# A nanobody against a PadR family regulator

The target was a PadR family transcriptional regulator from Actinomycetes.

Target sequence: MVRAIAPQEVTPLPADPAEPTTGRSRKLNATSYVVLGMLSFGPATSYQLKQRVGRTIGNFWAFAHSQLYDEPARLAAAGLVTRTTEEGGRRKRTYEITDEGREALAEWLAEPTLEQTEVRDTGLLKLFFCVGASPEDIRRLAAQRYQSHRDRADGYDQQRAEIEEMADRWQLKTLELGMRYERTVEKFWKDLMEELDREPP

Starting nanobody, numbered sequentially like the target: QVQLQESGGGLVQAGGSLRLSCAASGSISGVNETTWYRQAPGKQREWVATMYKSGSTEYASSVEGRFTLSRDNAKNTVYLQMNSLKPEDTAVYYCNLERWVLSYWGQGTQVTVSS

Structure prediction before any mutation:
Amino acid sequence: MVRAIAPQEVTPLPADPAEPTTGRSRKLNATSYVVLGMLSFGPATSYQLKQRVGRTIGNFWAFAHSQLYDEPARLAAAGLVTRTTEEGGRRKRTYEITDEGREALAEWLAEPTLEQTEVRDTGLLKLFFCVGASPEDIRRLAAQRYQSHRDRADGYDQQRAEIEEMADRWQLKTLELGMRYERTVEKFWKDLMEELDREPP
Amino acid sequence: QVQLQESGGGLVQAGGSLRLSCAASGSISGVNETTWYRQAPGKQREWVATMYKSGSTEYASSVEGRFTLSRDNAKNTVYLQMNSLKPEDTAVYYCNLERWVLSYWGQGTQVTVSS
């Protein structure tokens, strides 16, 4: 099998003594693979994982807060990561992906992605029901959604400028898709807002 | 790819001082955290100090008041000033940088504090 992700050259951390594993690696979920993926960029504490996610995929993937704190320990129990306990008063635990974890990540990346993309858009939902809305409410909806999507699109432009020399090609592609989506939806609401100004409901 | 090189270690008598340097091969602009760790033979790695992007710092209780972090962005270097050294500070000291989503480590520099 050809590996999908090449490891960065880093100095390995000394490992704590091995803990027993219970081996349920076949029950991995999206959070599991996010943790494995972030650790493939280098070792991290749970706090650092949270920060990495927030700077990157948090733009398009929602997490429950506790998931990023609990999942690394489960992966360690399954042998997909190692855990090193840091001393020095803060007792932070640093996780590092194993060869087994890299293999699980590569296997997941090779799997067909057959799930339908889910879009939950309250603005679109309200628009669908606007036969019951006042003209002023419809105009306000269009203006608010236009502004919101413009602001997010501008935010993506700013983010790209900040990370352009750090992010890899594939990370930049996810940012590009987000920007294209926001600009497309922005244009829809702008056009609707202008239509409503010309031809009130 | 950023490479790190620690320097400034050596042999010093108790009560003495050393300044460790962690030189990066590229810009440290955008570095989220800079952390020093240390490890004595046969022991687990111990967190020593962290400097955040904001410039705020945190120190392990065992070194607080004696060690000071600083950085020089023009030289792409982070420093650990170690004063009032004790024999229990003897260890290999490692520098770690967290930039974006990547974690960079140096090879370490030996600090030995004699009685």
């Amino acid at each position: 099998m050809v590996r999908a992700i090449a490891p960065q050259e880093v100095t390995p951390l000394p490992a704590d003594p091995a803990e027993p594993t219970t081996g349920r690696s076949r029950k991995l979920n999206a959070t599991s693979y996010v943790v494995l993926g972030m650790l493939s960029f280098g070792p991290a504490t749970s706090y650092q994982l949270k920060q990495r996610v927030g700077r990157t995929i948090g733009n398009f993937w929602a997490f429950a807060h506790s998931q990023l704190y609990d999942e690394p320990a489960r992966l360690a129990a399954a042998g997909l990561v190692t855990r090193t306990t840091e001393e020095g008063g803060r007792r932070k635990r640093t996780y590092e992906i194993t060869d087994e974890g890299r293999e699980a990540l590569a296997e997941w990346l090779a799997e067909p992605t057959l799930e339908q993309t889910e879009v939950r858009d309250t603005g679109l939902l309200k628009l669908f029901f606007c036969v019951g809305a006042s003209p002023e409410d419809i105009r306000r909806l269009a203006a608010q959604r236009y502004q919101s999507h413009r602001d997010r699109a501008d935010g993506y432009d700013q983010q790209r400028a900040e990370i352009e020399e750090m992010a890899d090609r594939w990370q930049l592609k996810t940012l590009e898709l987000g920007m294209r989506y926001e600009r497309t939806v922005e244009k829809f609401w702008k056009d609707l807002m202008e239509e409503l100004d010309r031809e009130p409901p | 790819q950023v490479q790190l090189q620690e320097s400034g270690g050596g042999l010093v008598q108790a009560g003495g001082s050393l300044r460790l340097s962690c030189a990066a091969s590229g810009s440290i602009s955008g570095v989220n955290e800079t952390t020093w760790y240390r490890q004595a033979p046969g022991k687990q790695r111990e967190w020593v100090a962290t400097m955040y992007k904001s410039g705020s710092t945190e120190y392990a209780s065992s070194v607080e008041g004696r060690f000071t972090l600083s950085r020089d962005n023009a030289k792409n270097t982070v420093y650990l000033q170690m004063n009032s050294l004790k024999p229990e500070d003897t260890a290999v000291y490692y520098c770690n940088l967290e930039r974006w989503v990547l974690s960079y480590w140096g090879q370490g520099t030996q600090v030995t504090v004699s009685s």

All structures and binding effects described here came from computer prediction, and none was measured at the bench.

## The CDR3 loop

The first design combined E98R and R99F in CDR3, and computed binding fell sharply. The binder's E98 had formed salt bridges with the target's helical R52 and R55, while R99 lay against the target's M166. The mutant could not be placed reliably on the target. An arginine facing other arginines was the likely trouble, although the phenylalanine may have contributed.

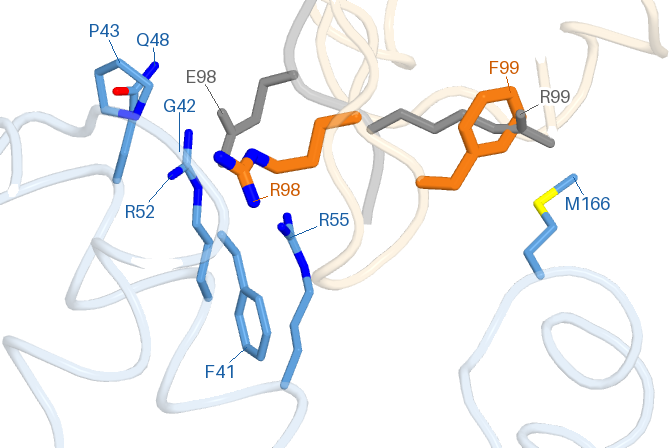
E98R and R99F near the target's R52, R55 and M166, with old side chains in gray, new ones in orange and target residues in blue. Only one of the repeated predictions is pictured each time, with dashes for its possible hydrogen bonds; the text follows the consensus of the predictions, so the two can differ.

E98K with S103N, also in CDR3, scored far below the starting design. Again no dependable binding mode emerged. Lysine reversed the charge opposite the target's R52 and R55, and asparagine enlarged a side chain that had rested on the target's G42. The positive charge at position 98, common to both designs, was the simplest explanation, but neither design tested it alone.

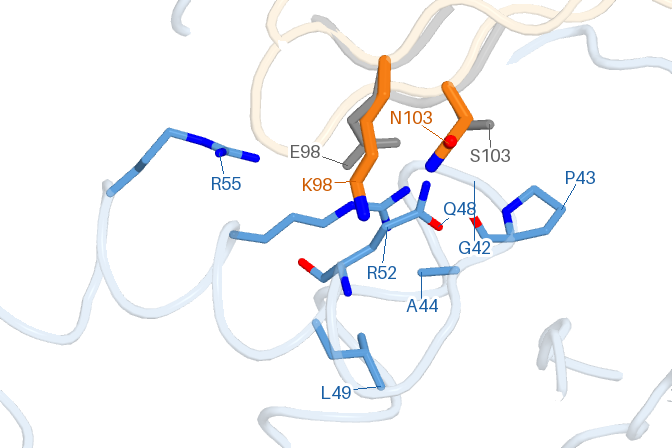
E98K and S103N laid onto the earlier design's pose, near the target's G42, R52 and R55.

## CDR1 and CDR2

With S29L in CDR1, computed binding stayed about level. The nanobody shifted on the target, but neither serine nor leucine made a lasting contact, so the added hydrophobic surface apparently had nothing to bury against. The starting design remained the incumbent, the best so far.

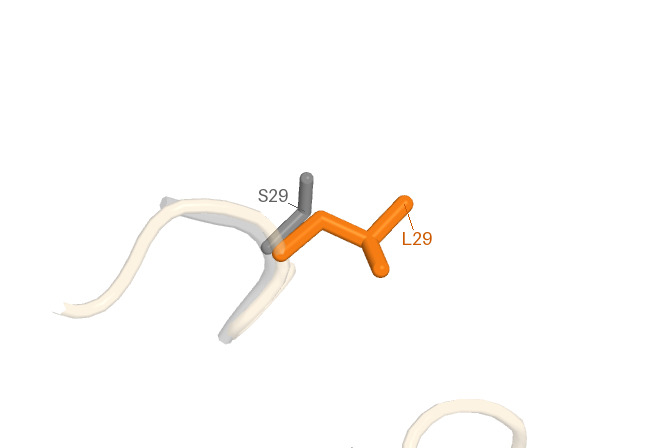
S29L, with no target residue close enough to be drawn.

E58Y in CDR2 also scored on a par with the incumbent and was not kept. The glutamate had formed a salt bridge with R90 in a target loop, whereas the tyrosine found no steady partner. That ion pair seemed dispensable, perhaps because charges on a flexible loop are nearly as well satisfied by water.

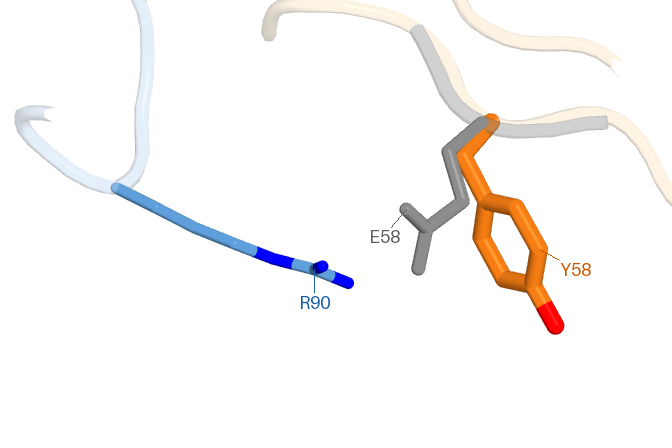
E58Y beside the target's R90.

## CDR3 and CDR1 around the target's F41 and R55

R99A and V101A came together in CDR3, and computed binding went up. Alanine at 99 still lay against the target's M166. Alanine at 101 kept the valine's contact with the target's F41 but gave up its packing and backbone hydrogen bond to R52.

The nanobody also settled differently. Its W100 left the target's M166, while the binder's S27 backbone hydrogen-bonded to the target's E165, N32 hydrogen-bonded to the target's R55, and K53 formed a salt bridge with the target's E162. Smaller side chains may have let CDR1 and CDR2 reach the surface, though the two mutations could not be credited separately. This design became the incumbent.

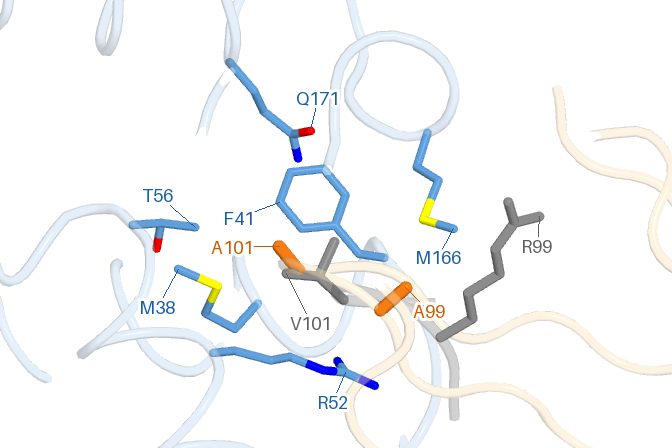
R99A and V101A among the target's F41, R52, T56 and M166.

Pairing N32E in CDR1 with A101Q in CDR3 sent computed binding steeply down. The asparagine had packed against the target's R55 and hydrogen-bonded to it, and the alanine had sat on the target's F41. The mutant's position was too uncertain to read contacts from. A glutamate near arginine looked reasonable on charge alone, but the long, polar glutamine may have fitted poorly beside F41.

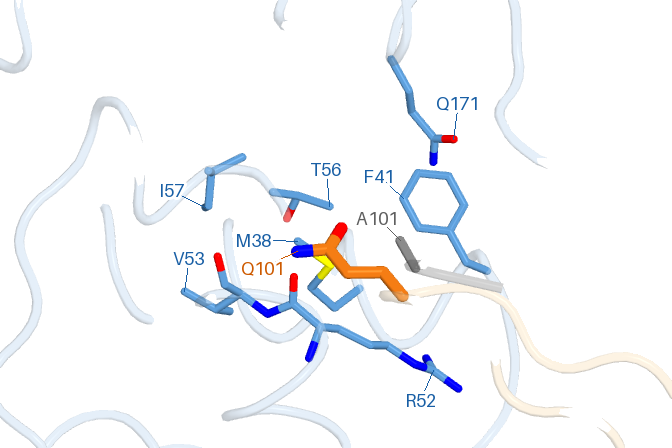
A101Q laid onto the earlier design's pose, near the target's F41, R52 and T56.

G30I in CDR1 with L102P in CDR3 left computed binding essentially unchanged. The glycine had only grazed the target's E162 and M166, and isoleucine made no persistent contact. Proline brushed the target's F41 and M166, where leucine had packed properly on F41. As the complex rearranged, the binder's I28 gained the target's M166 and W47 gained the target's G88, but the binder's N32 lost R55 and Y37 lost its hydrogen bond to the target's E86. Gains and losses appeared to cancel, and the incumbent stayed.

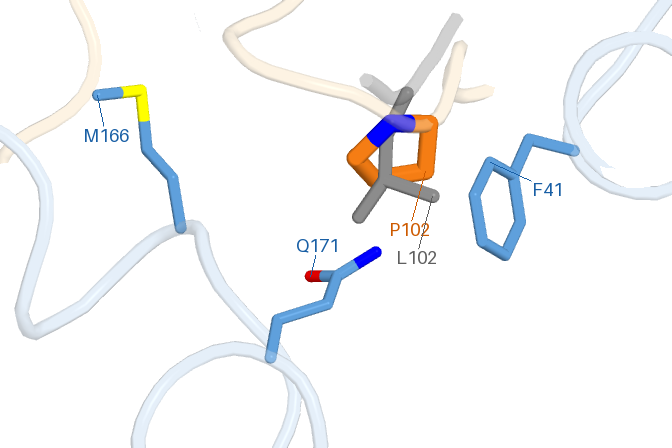
L102P beside the target's F41, M166 and Q171.

## The binder's E33 and W100

The design carrying E33Q in CDR1 and W100E in CDR3 scored far below the incumbent. E33 had hydrogen-bonded to the target's Q48. W100 had nestled among the target's R55, T56, Q159, I163, A167 and L175, with a hydrogen bond to Q171 and another from its backbone to R55. No credible docking was found for the mutant. Replacing a large aromatic ring with a carboxylate in these partly hydrophobic surroundings was probably costly, though E33Q could have shared the blame.

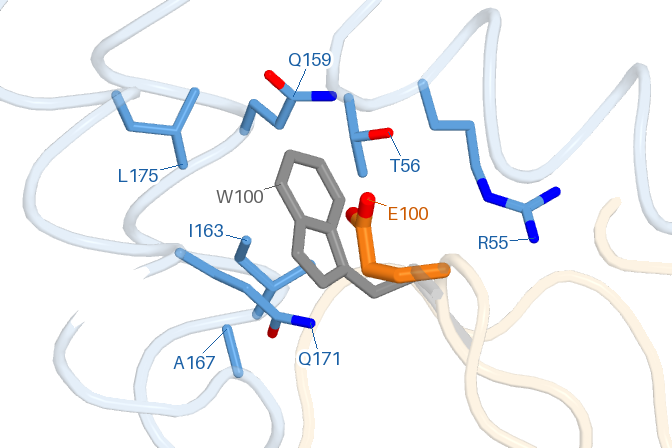
W100E laid onto the earlier design's pose, among the target's R55, T56, I163 and Q171.

E33K alone brought a large drop in computed binding. The glutamate's hydrogen bond had been to the target's neutral Q48, yet with lysine the whole complex became uncertain. Position 33 evidently mattered in its own right. Lysine cannot accept a hydrogen bond, and its charge may have been unwelcome near the helix that also carries the target's R52 and R55.

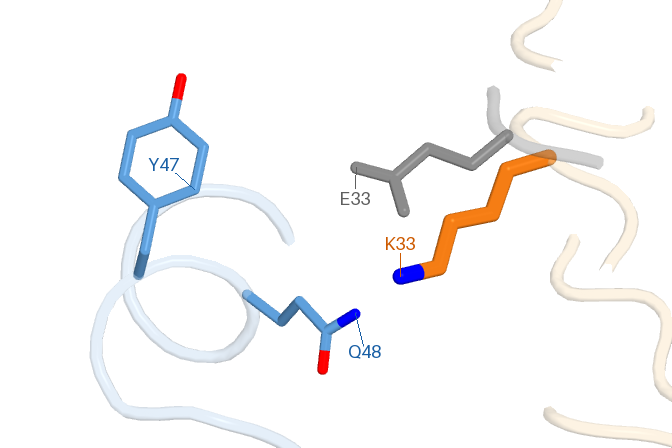
E33K next to the target's Y47 and Q48.

## CDR3 between the target's F41 and Q171

L102Y in CDR3 raised computed binding. Leucine had packed only against the target's F41. Tyrosine kept that contact, reached the target's Q171, and hydrogen-bonded to both D168 and Q171. Its ring and hydroxyl seemed well matched to a site with an aromatic residue on one side and polar groups on the other. Nearby, the binder's E98 packed against the target's R52, W100 regained the target's M166, and S103 made a main-chain hydrogen bond with the target's F41. The mutation was carried forward into the new incumbent.

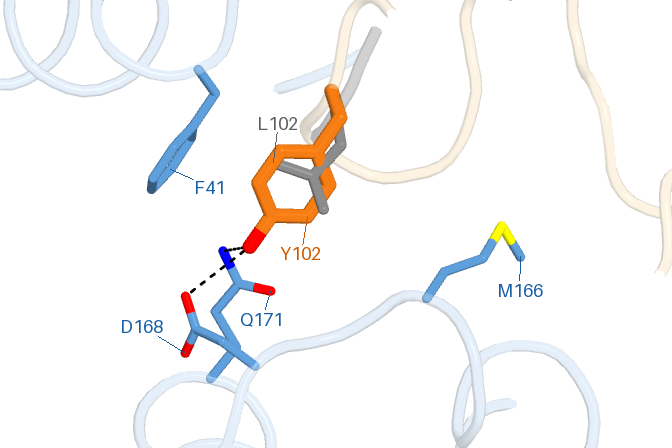
L102Y among the target's F41, M166, D168 and Q171.

Computed binding went down with E98Q and A101G, both in CDR3. Glutamine still leaned on the target's R52, but the salt bridges to R52 and R55 were gone, as was the packing on Q48. Glycine only skimmed the target's F41 and its neighbors. The nanobody moved, gaining salt bridges from its E33 to the target's R52 and from its E58 to the target's K92, while framework residues Y37 and W47 lost their hydrogen bonds to the target's E86 and E87. The new ion pairs apparently did not compensate, and either mutation could have been responsible.

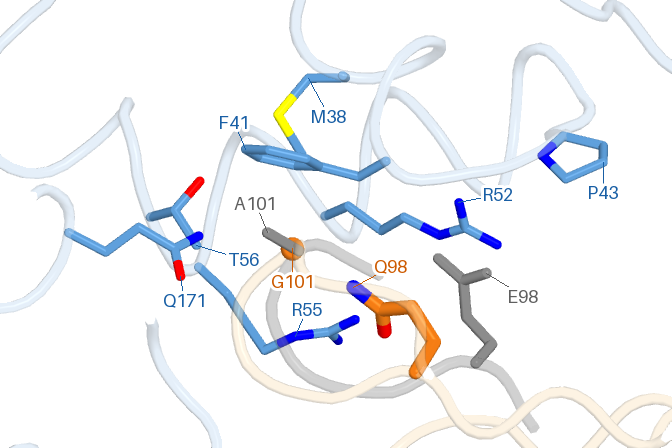
E98Q and A101G near the target's F41, R52 and R55.

E33M in CDR1 with A101M in CDR3 scored well below the incumbent, by a wide margin. Methionine 33 traded the hydrogen bond to the target's Q48 for packing on Y47 and Q48. Methionine 101 reached beyond the target's F41 to M38, R52 and T56. Meanwhile the binder's N32 and W100 stopped packing on the target's R55, and E98 stopped packing on R52. The added bulk may have disturbed better contacts than it made, although the lost glutamate was an equally plausible cause.

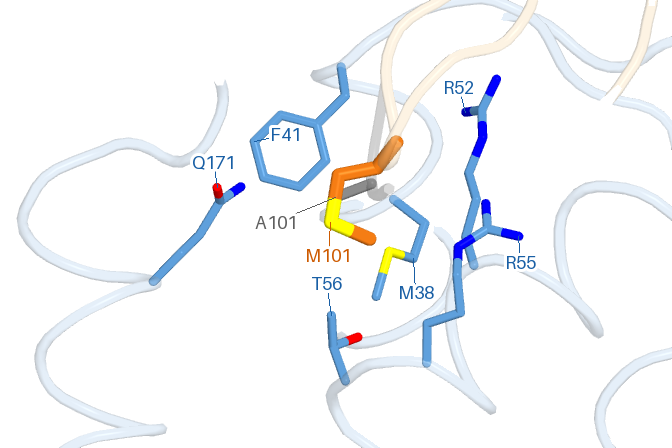
A101M among the target's M38, F41, R52 and T56.

When A101Q was made by itself in CDR3, computed binding fell heavily. Glutamine kept the alanine's contact with the target's F41 and added packing and hydrogen bonds with R52 and Q171. However, the binder's E98 lost its salt bridge to the target's R55 and its packing on R52, and W100 came away from the target's A167. A long side chain here seemed to push its neighbors out of place. This also suggested that A101Q could account for much of the earlier drop alongside N32E.

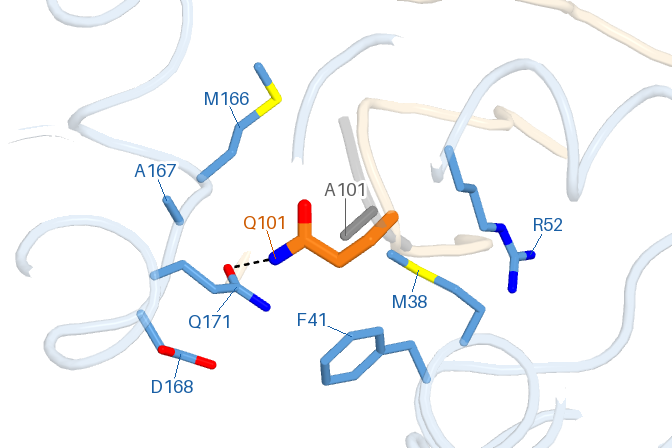
A101Q among the target's F41, R52 and Q171.

## Along CDR1

T34S in CDR1 made no appreciable difference to computed binding. Neither residue held a contact with the target, so removing a methyl group presumably left the interface alone. The incumbent kept its threonine.

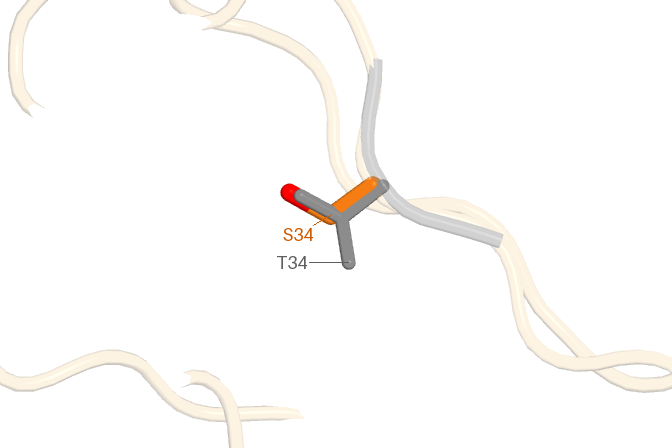
T34S, with no target residue near enough to appear.

The CDR1 pair S29L and N32Y scored above the incumbent and replaced it. Leucine just reached the target's E162, where serine had made no contact. Tyrosine gave up the asparagine's hydrogen bond to the target's R55 but still packed against it, and an aromatic ring is a good partner for arginine's flat, charged end. The binder's V31 gained the target's M166, and A99 and W100 made new hydrogen bonds with R55. In exchange, W100 left M166, and both W100 and Y102 lost their hydrogen bonds to the target's Q171. Since S29L had been neutral in the starting design, tyrosine was the likelier contributor, but it was never tested alone.

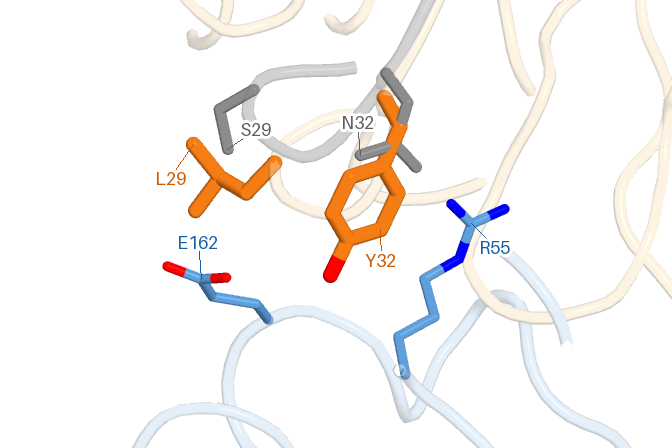
S29L and N32Y near the target's R55 and E162.

## CDR3 at the target's F41 and G42

S103G in CDR3 drove computed binding far down. Serine had rested on the target's G42 and shared a main-chain hydrogen bond with F41, whereas glycine made only a glancing contact with the target's R52. Farther away, the binder's E33 lost its hydrogen bond to the target's Q48, and Y37 lost its hold on the target's E86. Glycine can make the same backbone bond, so its flexibility may have loosened the loop and, with it, the seating of the nanobody. The mutation was not kept.

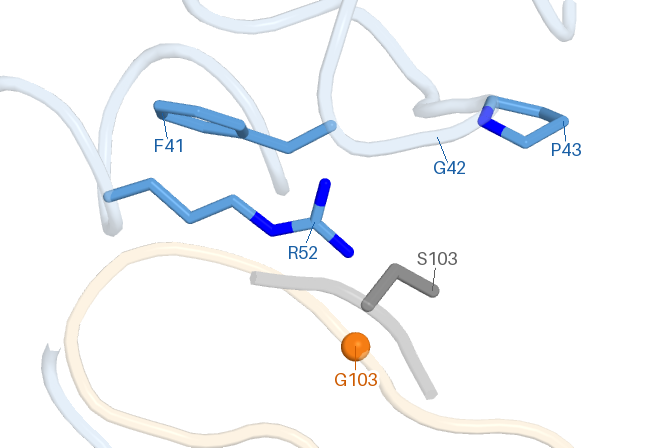
S103G near the target's F41, G42 and R52.

## The assembled interface

The best design overall carried S29L, N32Y, R99A, V101A and L102Y. It scored far above the starting nanobody, and its interface was predicted with confidence.

Final sequence: QVQLQESGGGLVQAGGSLRLSCAASGSILGVYETTWYRQAPGKQREWVATMYKSGSTEYASSVEGRFTLSRDNAKNTVYLQMNSLKPEDTAVYYCNLEAWAYSYWGQGTQVTVSS

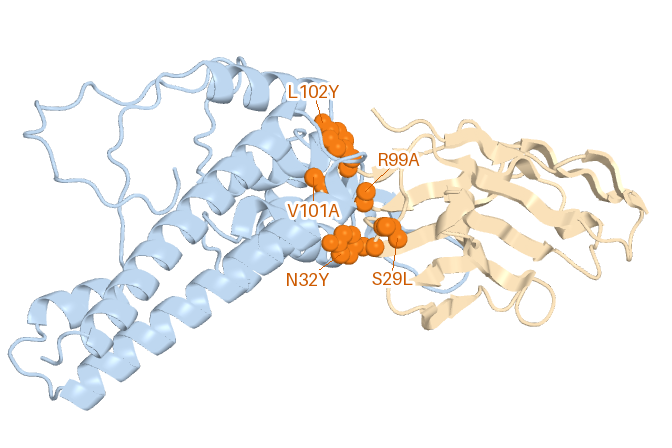
The final complex, with the target in pale blue, the binder in pale orange and the side chains that differ from the start as orange spheres.

## What this target wants

The predictions favored an interface centered on CDR3. The binder's E98 supplied a negative charge for the target's R52 and R55, and W100 a large aromatic ring between R55, T56 and I163, though neither was mutated alone. Position 101 did best with a small side chain against the target's F41, tyrosine at 102 spanned F41 and D168, and serine at 103 held the backbone against F41 and G42. Alanine was enough at 99.

Around that core, the favored binder kept E33 on the target's Q48, placed Y32 against R55, and covered M166 with nonpolar CDR1 residues. Its K53 paired with the target's E162, and framework Y37, E46 and W47 held the target loop from E86 to R90. Binder positions 29, 34 and 58 tolerated the single changes tried.

The predictions argued against positive charge at binder positions 33 or 98, glutamate in place of W100, long side chains at 101 and glycine at 103. Extra contacts from one residue were no advantage when its neighbors lost their grip on the target's R52 and R55.